Our target is a DUF309 domain-containing protein from Deinococcus: MNGPDHWTDRDAQAFARGAALFARGEWWEAHEAWEEPWQRAAGPDRAFLQALILLAAALHKRWHHGSLTHRNYHKAARYLDTLPPAYGGVDLARLRAEVWEALGDPARRPTLRPAPPATPIAPVPPGP

Our starting binder is a nanobody: EVQLVESGGGLVQAGGSLRLSCVASGIDVSLYILAWYRQPPGNERDWVATIVANLILYADSVKGRFTVSRDNAKNTLYLQMNSLEPEDTATYYCWDFNNGIWGQGTLVTVSS

Computed backbone of the complex, before any changes:
């Protein structure tokens, strides 16, 4: 699985802190923590962090400012569309669905979840 | 009642290997954000590694020598430490970011 592999110690810890804050429903703080590694990120890592930041902002605006437009969710979706359904071992398809549910239900607590395990049988042959 | 219990520490020669375990109860290790920290004698706790979902992030000082894994059936997080140096001497702690809970620690002493 492709994913971040050259973050500084500070950025790696900021990412983990953001993930924990996000899971606790502290979405503004999560978005702030994730901006630290985002500033240095490039390529798919930047799109990944941008999507996370926008998902957190969407939840924050919905539940702390009463926004019903979900503009940041739809922006996040465009970044997620450039990424595989699992990136950095994180199930992005599930995250996208869980955040959508949480925009309609304040009791939902979306979190970064492990991607499903790869098929356990023989490897798929290479394509043409 | 979240608990984290570390084990596997001990005395080892420089260049040796050791595997630490962190057995969790009250949480599911596959869904929680867990980390290894270490506290050298007389010093502050230093970050070693973190697992977020299946993403594992390492401190620069341990990259290539330490490996994190987990066994979901045993609800256990592991730290495999290879090519140990005297500077790796510390009490090693498991940390749960979600609940803010530390384990009791396990002492690793690396002799020259």
């Amino acid at each position: 699985m492709n994913g971040p592999d050259h973050w500084t110690d500070r950025d790696a810890q900021a990412f983990a802190r953001g993930a924990a804050l996000f899971a606790r429903g502290e979405w503004w703080e999560a978005h702030e923590a994730w901006e630290e590694p985002w500033q240095r990120a490039a390529g798919p890592d930047r799109a990944f962090l941008q999507a996370l930041i926008l998902l957190a902002a969407a939840l924050h605006k919905r539940w702390h400012h009463g926004s019903l437009t979900h503009r940041n969710y739809h922006k996040a979706a465009r970044y997620l569309d450039t990424l595989p359904p699992a990136y950095g071992g994180v199930d992005l398809a599930r995250l996208r669905a869980e955040v959508w549910e949480a925009l309609g239900d304040p009791a939902r607590r979306p979190t970064l979840r492990p991607a499903p395990p790869a098929t356990p049988i023989a490897p798929v042959p290479p394509g043409p | 009642e979240v608990q984290l219990v570390e084990s596997g520490g001990g005395l080892v020669q420089a260049g040796g290997s050791l595997r630490l375990s962190c057995v969790a109860s009250g949480i599911d290790v596959s869904l929680y954000i867990l980390a290894w920290y270490r506290q050298p004698p007389g010093n502050e706790r230093d970050w070693v590694a973190t697992i977020v979902a299946n993403l594992i992030l390492y401190a620069d000082s341990v990259k290539g020598r330490f490996t994190v894994s987990r066994d979901n059936a045993k609800n256990t997080l592991y730290l495999q430490m290879n090519s140990l140096e005297p500077e790796d001497t510390a009490t090693y702690y498991c940390w749960d970011f979600n609940n803010g809970i530390w384990g009791q620690g396990t002492l690793v002493t690396v002799s020259s």

Numbering is sequential along each chain, with no antibody scheme. On the target, the site combines a helical face, including A12, Q13, F15, A16, A19 and A20, with loops around P4, G89 and P114. The binder meets it mainly through CDR2, helped by CDR1, CDR3 and the framework. All structures and effects here are predicted, and none is measured. Each design is compared with the template, the best design so far, and every mutation is in the binder.

What's the verdict on T50->E/L55->Y? Much weaker predicted binding. In the template, these CDR2 residues touch nonpolar parts of the target: T50 rests on A16, and L55 on P4 and F15. The mutant cannot be placed reliably. A charge beside alanine or a bulky ring could be responsible, but we cannot separate them.

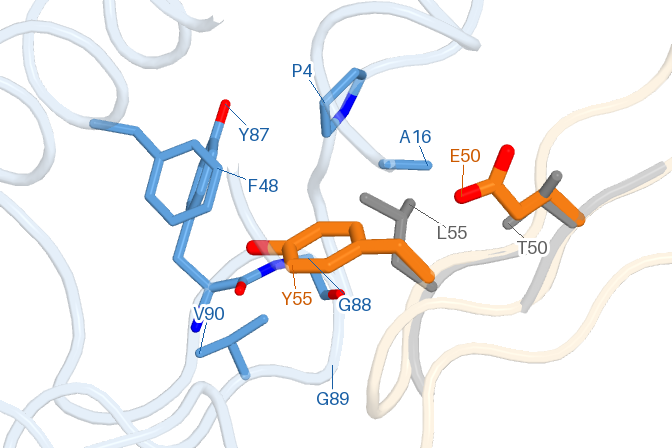
T50->E/L55->Y overlaid on the template's pose near target P4, A16 and F48, with old side chains gray, new ones orange and target residues blue. Here and below, any dashes link polar atoms that lie close in one sampled model; some don't hold up in repeat predictions, and the text doesn't count them.

Does L31->A cost us anything? Yes, predicted binding falls. L31, in CDR1, only grazes target R113, and alanine makes no lasting contact. Elsewhere, binder N54 gains a backbone hydrogen bond to target G89, while binder L57 leaves target W7. The leucine may help indirectly, by positioning its neighbors.

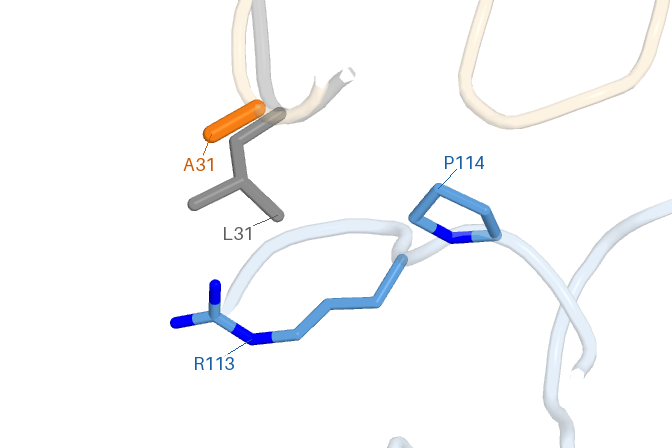
L31->A beside target R113 and P114.

Is S30->N/L55->F enhancing, neutral or detrimental? Strongly detrimental to predicted affinity. N30, in CDR1, settles against target P114, which serine only brushed. F55 keeps the leucine's partners, adds target F48, G88 and V90, and forms a backbone hydrogen bond with G88. These richer contacts do not explain the loss.

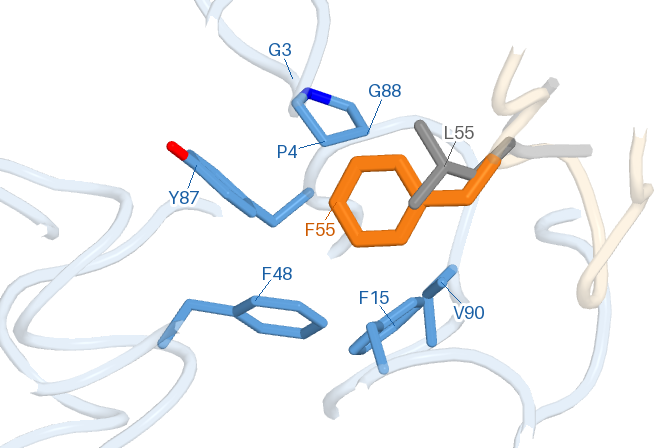
L55->F among target P4, F15, F48, G88 and V90.

Does I33->H hurt binding? Yes, badly, in the model. This CDR1 isoleucine lies on target A19 and A20. Histidine keeps A19 but gives up A20, reaching to target L112 and hydrogen bonding with T111. A large polar ring probably suits this alanine-rich surface poorly, even with a hydrogen bond on offer.

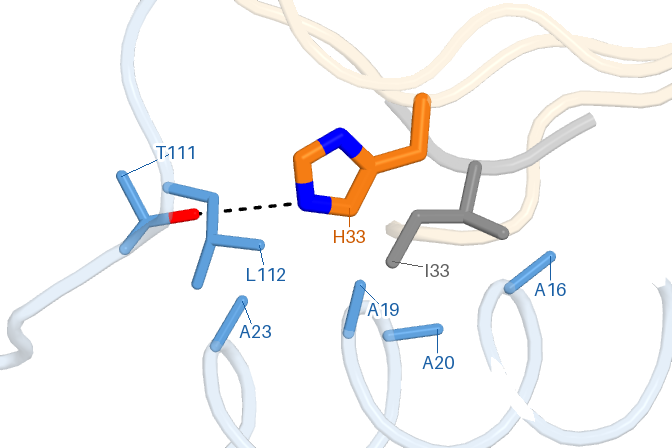
I33->H near target A19, A20, T111 and L112.

What does L55->A/L57->V do to the strength of the complex? It is predicted to weaken it greatly. The two CDR2 leucines cover target P4 and F15, and W7 and A12, respectively. With both shortened, no dependable pose emerges, plausibly because too much hydrophobic contact disappears at once.

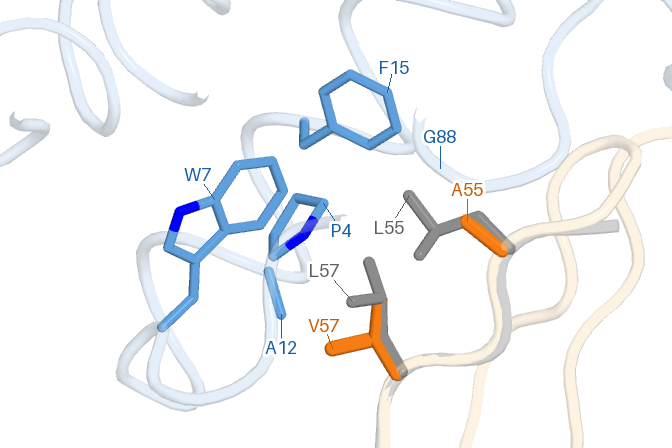
L55->A/L57->V overlaid on the template's pose near target P4, W7, A12 and F15.

How do we judge V52->A/N98->L? Unfavorably, with far weaker binding expected. V52, in CDR2, sits among target F15, A16 and L112, whereas N98, in CDR3, skims target A23 and R24. The model finds no convincing arrangement. Trimming the well-packed valine is the natural suspect, though neither mutation is tested alone.

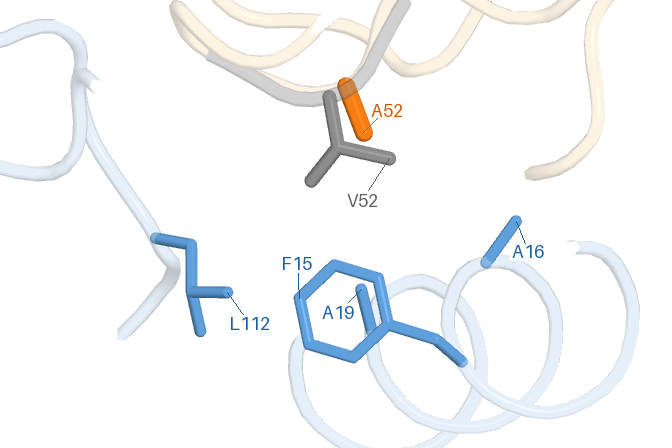
V52->A overlaid on the template's pose near target F15, A16 and L112.

Is there a price for L55->G? Yes, a large loss of predicted binding. Glycine leaves no side chain to meet target P4 and F15, and the pose becomes uncertain. This time position 55 is isolated, so the leucine matters, probably for its hydrophobic contact and perhaps for restraining the loop.

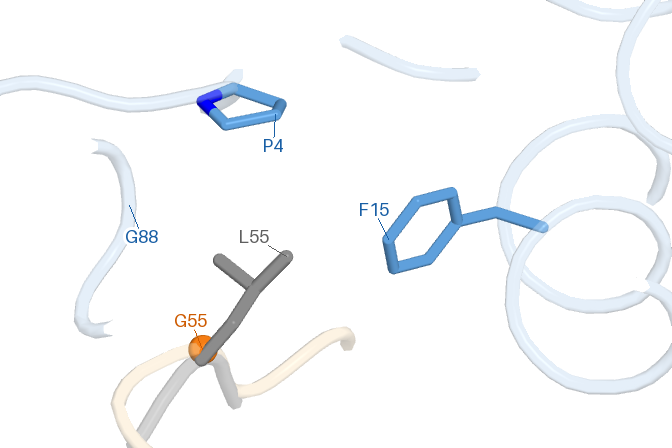
L55->G overlaid on the template's pose near target P4, F15 and G88.

How would you classify L55->I/N98->K? As highly detrimental in the prediction. I55 retains target P4 and F15 and adds F48, G88 and V90, while K98 just grazes target R24. Lysine near arginine could be repulsive, or isoleucine's branching could strain CDR2, but the contacts settle neither possibility.

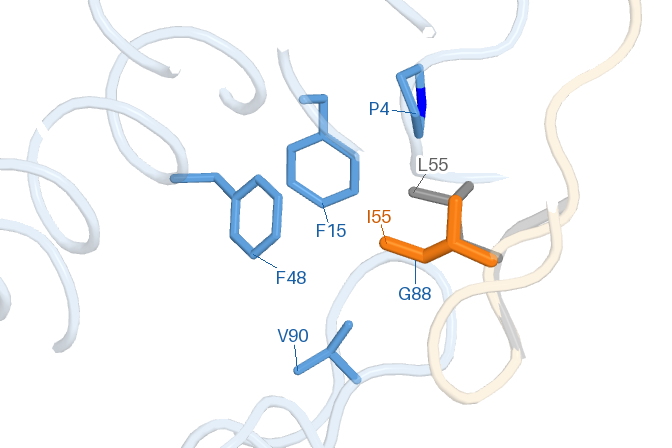
L55->I among target P4, F15, F48, G88 and V90.

Does N54->I harm binding? Yes, predicted binding drops sharply. N54 lies in CDR2 against the target's loop residues G89 and P114, and with isoleucine there is no trustworthy pose. Asparagine tolerates tight turns and can hydrogen bond to exposed backbone, so a branched hydrocarbon is probably a poor substitute.

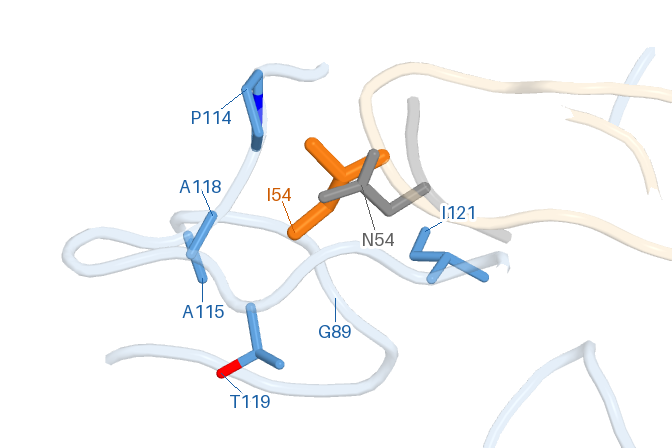
N54->I near target G89, P114 and A115.

What happens to the complex with A53->G? It becomes much weaker in the model. This CDR2 alanine nestles against target R113 and P114. Glycine only brushes target G89 and P114, and binder L57 loses target W7. In this template, the methyl group seems to help keep the loop seated.

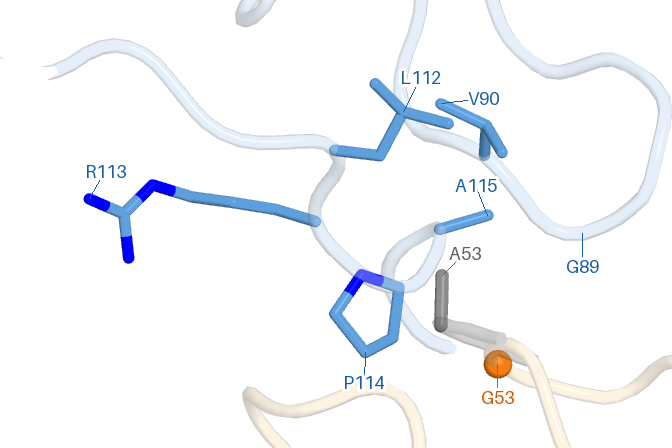
A53->G beside target G89, R113 and P114.

What's the verdict on I33->T? Favorable, with stronger predicted binding. Threonine trades target A19 and A20 for A16. Binder Y37, in the framework, now touches and hydrogen bonds to target Q13, and binder N54 gains a backbone hydrogen bond to target G89. The smaller side chain may let the binder settle better against the helix. This design becomes the template.

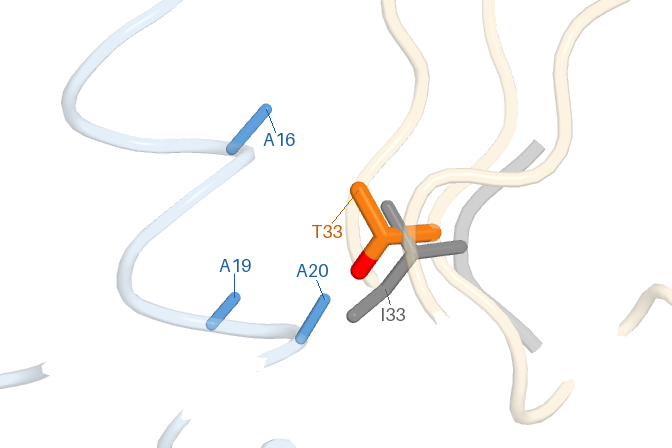
I33->T facing target A16, A19 and A20.

Does V52->I/N54->S cost us binding? Yes, a great deal, by prediction. I52 keeps target F15 and A16 but loses L112. S54 gives up the asparagine's hydrogen bonds to the backbone of target G89 and A115, and binder L57 leaves target W7. CDR2 appears to loosen, though either mutation could be the cause.

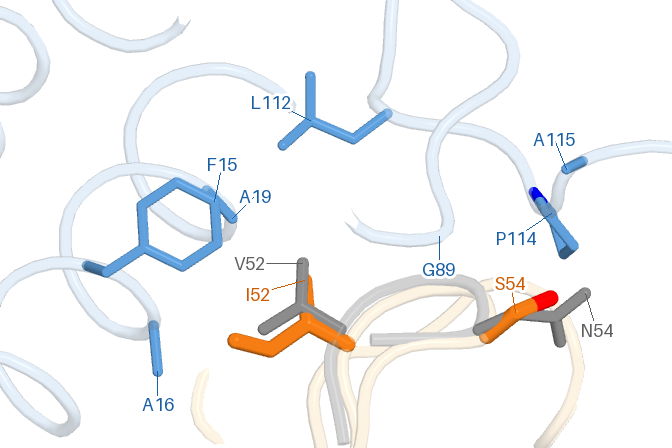
V52->I/N54->S near target F15, A16, G89, L112 and P114.

Where does T33->I/G100->K fall? Its predicted effect is strongly detrimental. I33 returns from target A16 to A19 and A20, undoing our gain. In CDR3, where glycine had no steady partner, K100 brings a positive charge near target R24. Repulsion may add to the penalty of the reversion.

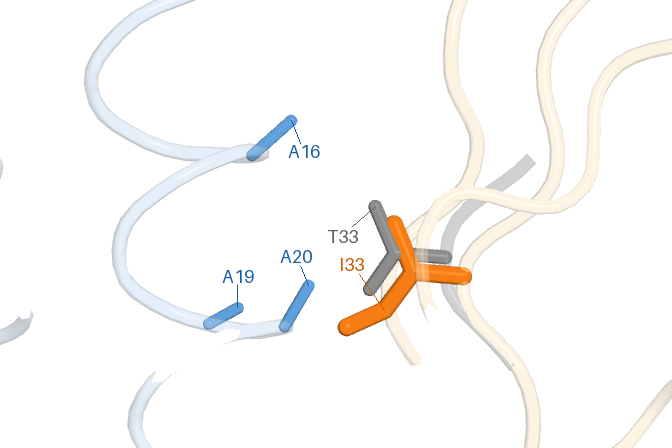
T33->I facing target A16, A19 and A20.

Does A53->K hurt? Yes, computed binding suffers severely. The alanine now fits against target V90, R113 and P114, and the lysine mutant has no reliable placement. A long, positive side chain probably finds little room here and an unwelcoming neighbor in that arginine.

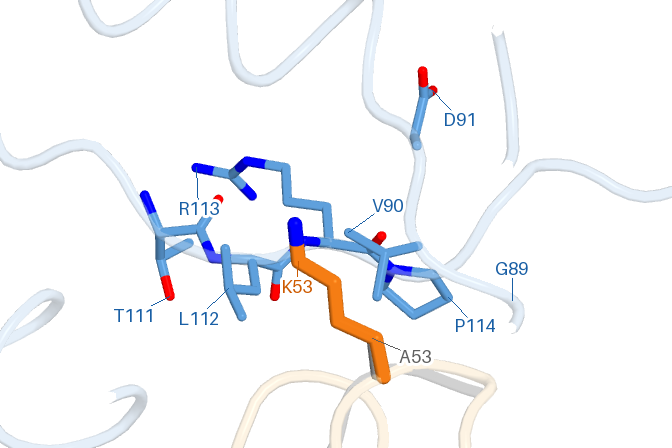
A53->K overlaid on the template's pose near target V90, R113 and P114.

What does T33->I/F97->E do to the complex? Nothing notable to its predicted strength. I33 keeps target A16 and adds A19 and A20. In CDR3, position 97 shifts from target A16 and R17 to R17 and A20. Glutamate beside arginine might offset the reversion, although no salt bridge is seen. We keep the template.

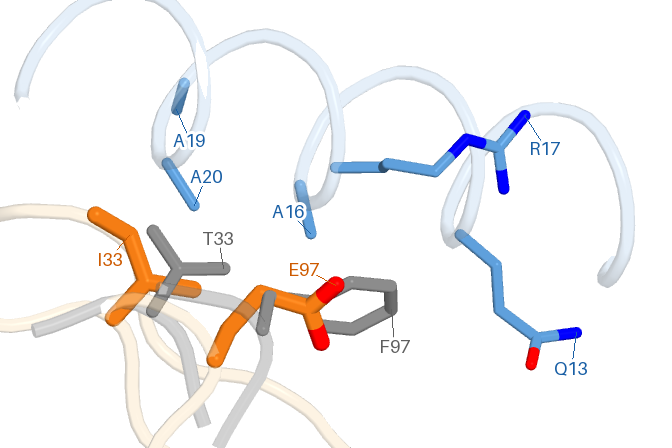
T33->I/F97->E near target A16, R17, A19 and A20.

And the verdict on L31->P/Y58->F? Far weaker binding is predicted. Before and after, position 31 only skims the target loop around R113, and position 58, in CDR2, only skims target D9. Binder Y37 no longer packs against target Q13. Such small changes explain little, though proline might distort CDR1.

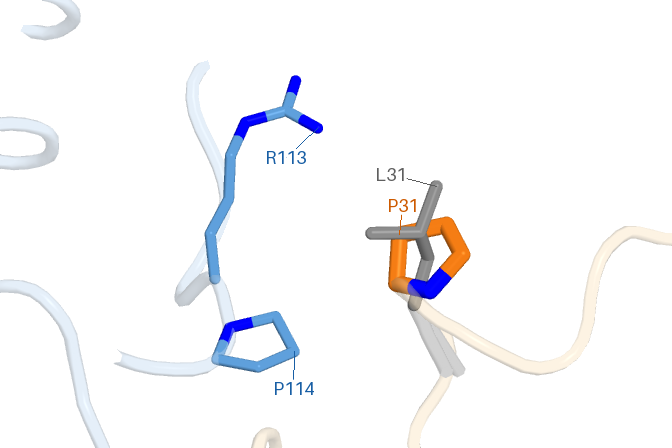
L31->P beside target R113 and P114.

Does L55->M/I56->L cost us anything? No, predicted binding improves. M55 keeps target F15 and G88 and exchanges P4 for G3, W7 and F48. Its CDR2 neighbor, previously without a steady partner, now rests on target M1 and forms backbone hydrogen bonds with M1 and G3. Flexible methionine may suit this aromatic cluster while the loop engages the target's N-terminus. The credit belongs to the pair, which joins T33 in the template.

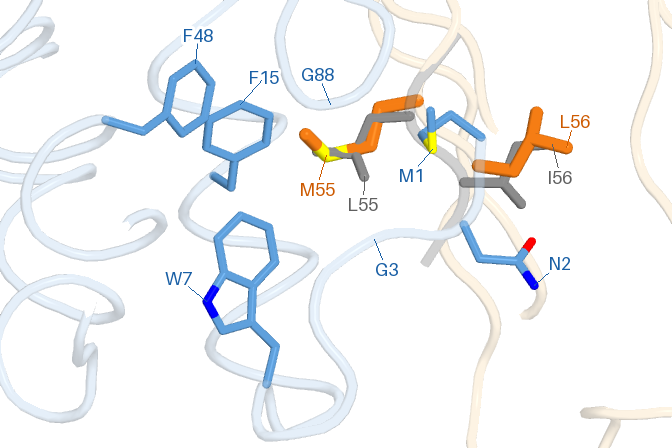
L55->M/I56->L among target M1, G3, W7, F15 and F48.

Is S30->R enhancing, neutral or detrimental? Neutral, as modelled. Serine and arginine alike only graze target P114, so the larger, charged side chain probably stays at the rim of the interface. The template keeps its serine.

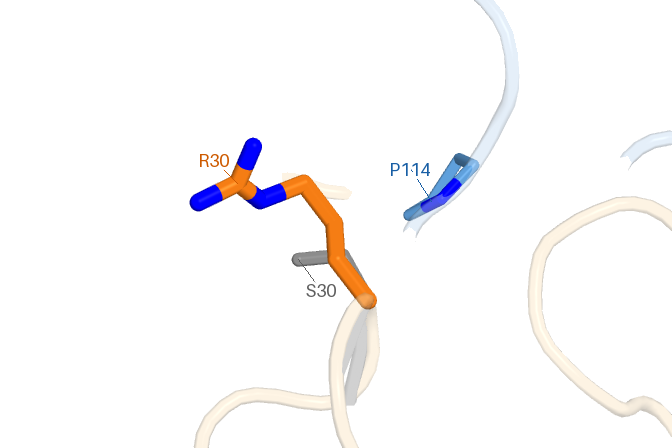
S30->R beside target P114.

Does A53->G hurt binding in the current template? No, predicted binding is essentially unchanged. Glycine gives up the alanine's snug fit against target V90, R113 and P114, while binder M55 trades target W7 for V90 and binder L57 gains target F15. The same mutation was very costly earlier, so the mutations adopted since may make the methyl group less necessary. We keep the alanine.

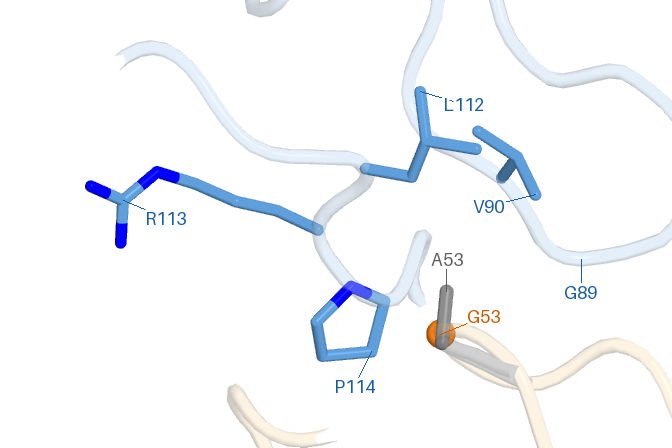
A53->G near target V90, R113 and P114.

The best design overall carries I33->T/L55->M/I56->L, with a confidently modelled interface and far better predicted binding than the start: EVQLVESGGGLVQAGGSLRLSCVASGIDVSLYTLAWYRQPPGNERDWVATIVANMLLYADSVKGRFTVSRDNAKNTLYLQMNSLEPEDTATYYCWDFNNGIWGQGTLVTVSS

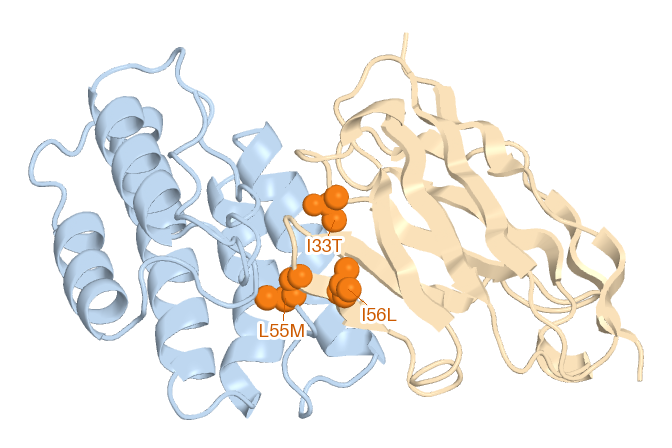
The whole final complex, target pale blue and binder pale orange, with side chains that differ from the start as orange spheres.

So what does this target want? The predictions favor an interface carried by the binder's CDR2. They keep valine at 52 against target F15 and A16, a small residue at 53, and asparagine at 54, which hydrogen bonds to target backbone. They favor methionine at 55, among target W7, F15 and F48, together with leucine at 56 along the target's N-terminus, and they retain leucine at 57 on target W7 and A12.

On the helical face, the predictions prefer threonine at binder position 33 to isoleucine or histidine. Binder Y37 and W47 support it around target Q13, as do binder F97 and N98 farther along the helix. What to avoid, by the same predictions, is glycine at 55, lysine at 53, isoleucine at 54 and alanine at 31. With less certainty, since they come only in pairs of mutations, aromatic rings at 55 and lysines near target R24 also look unfavorable.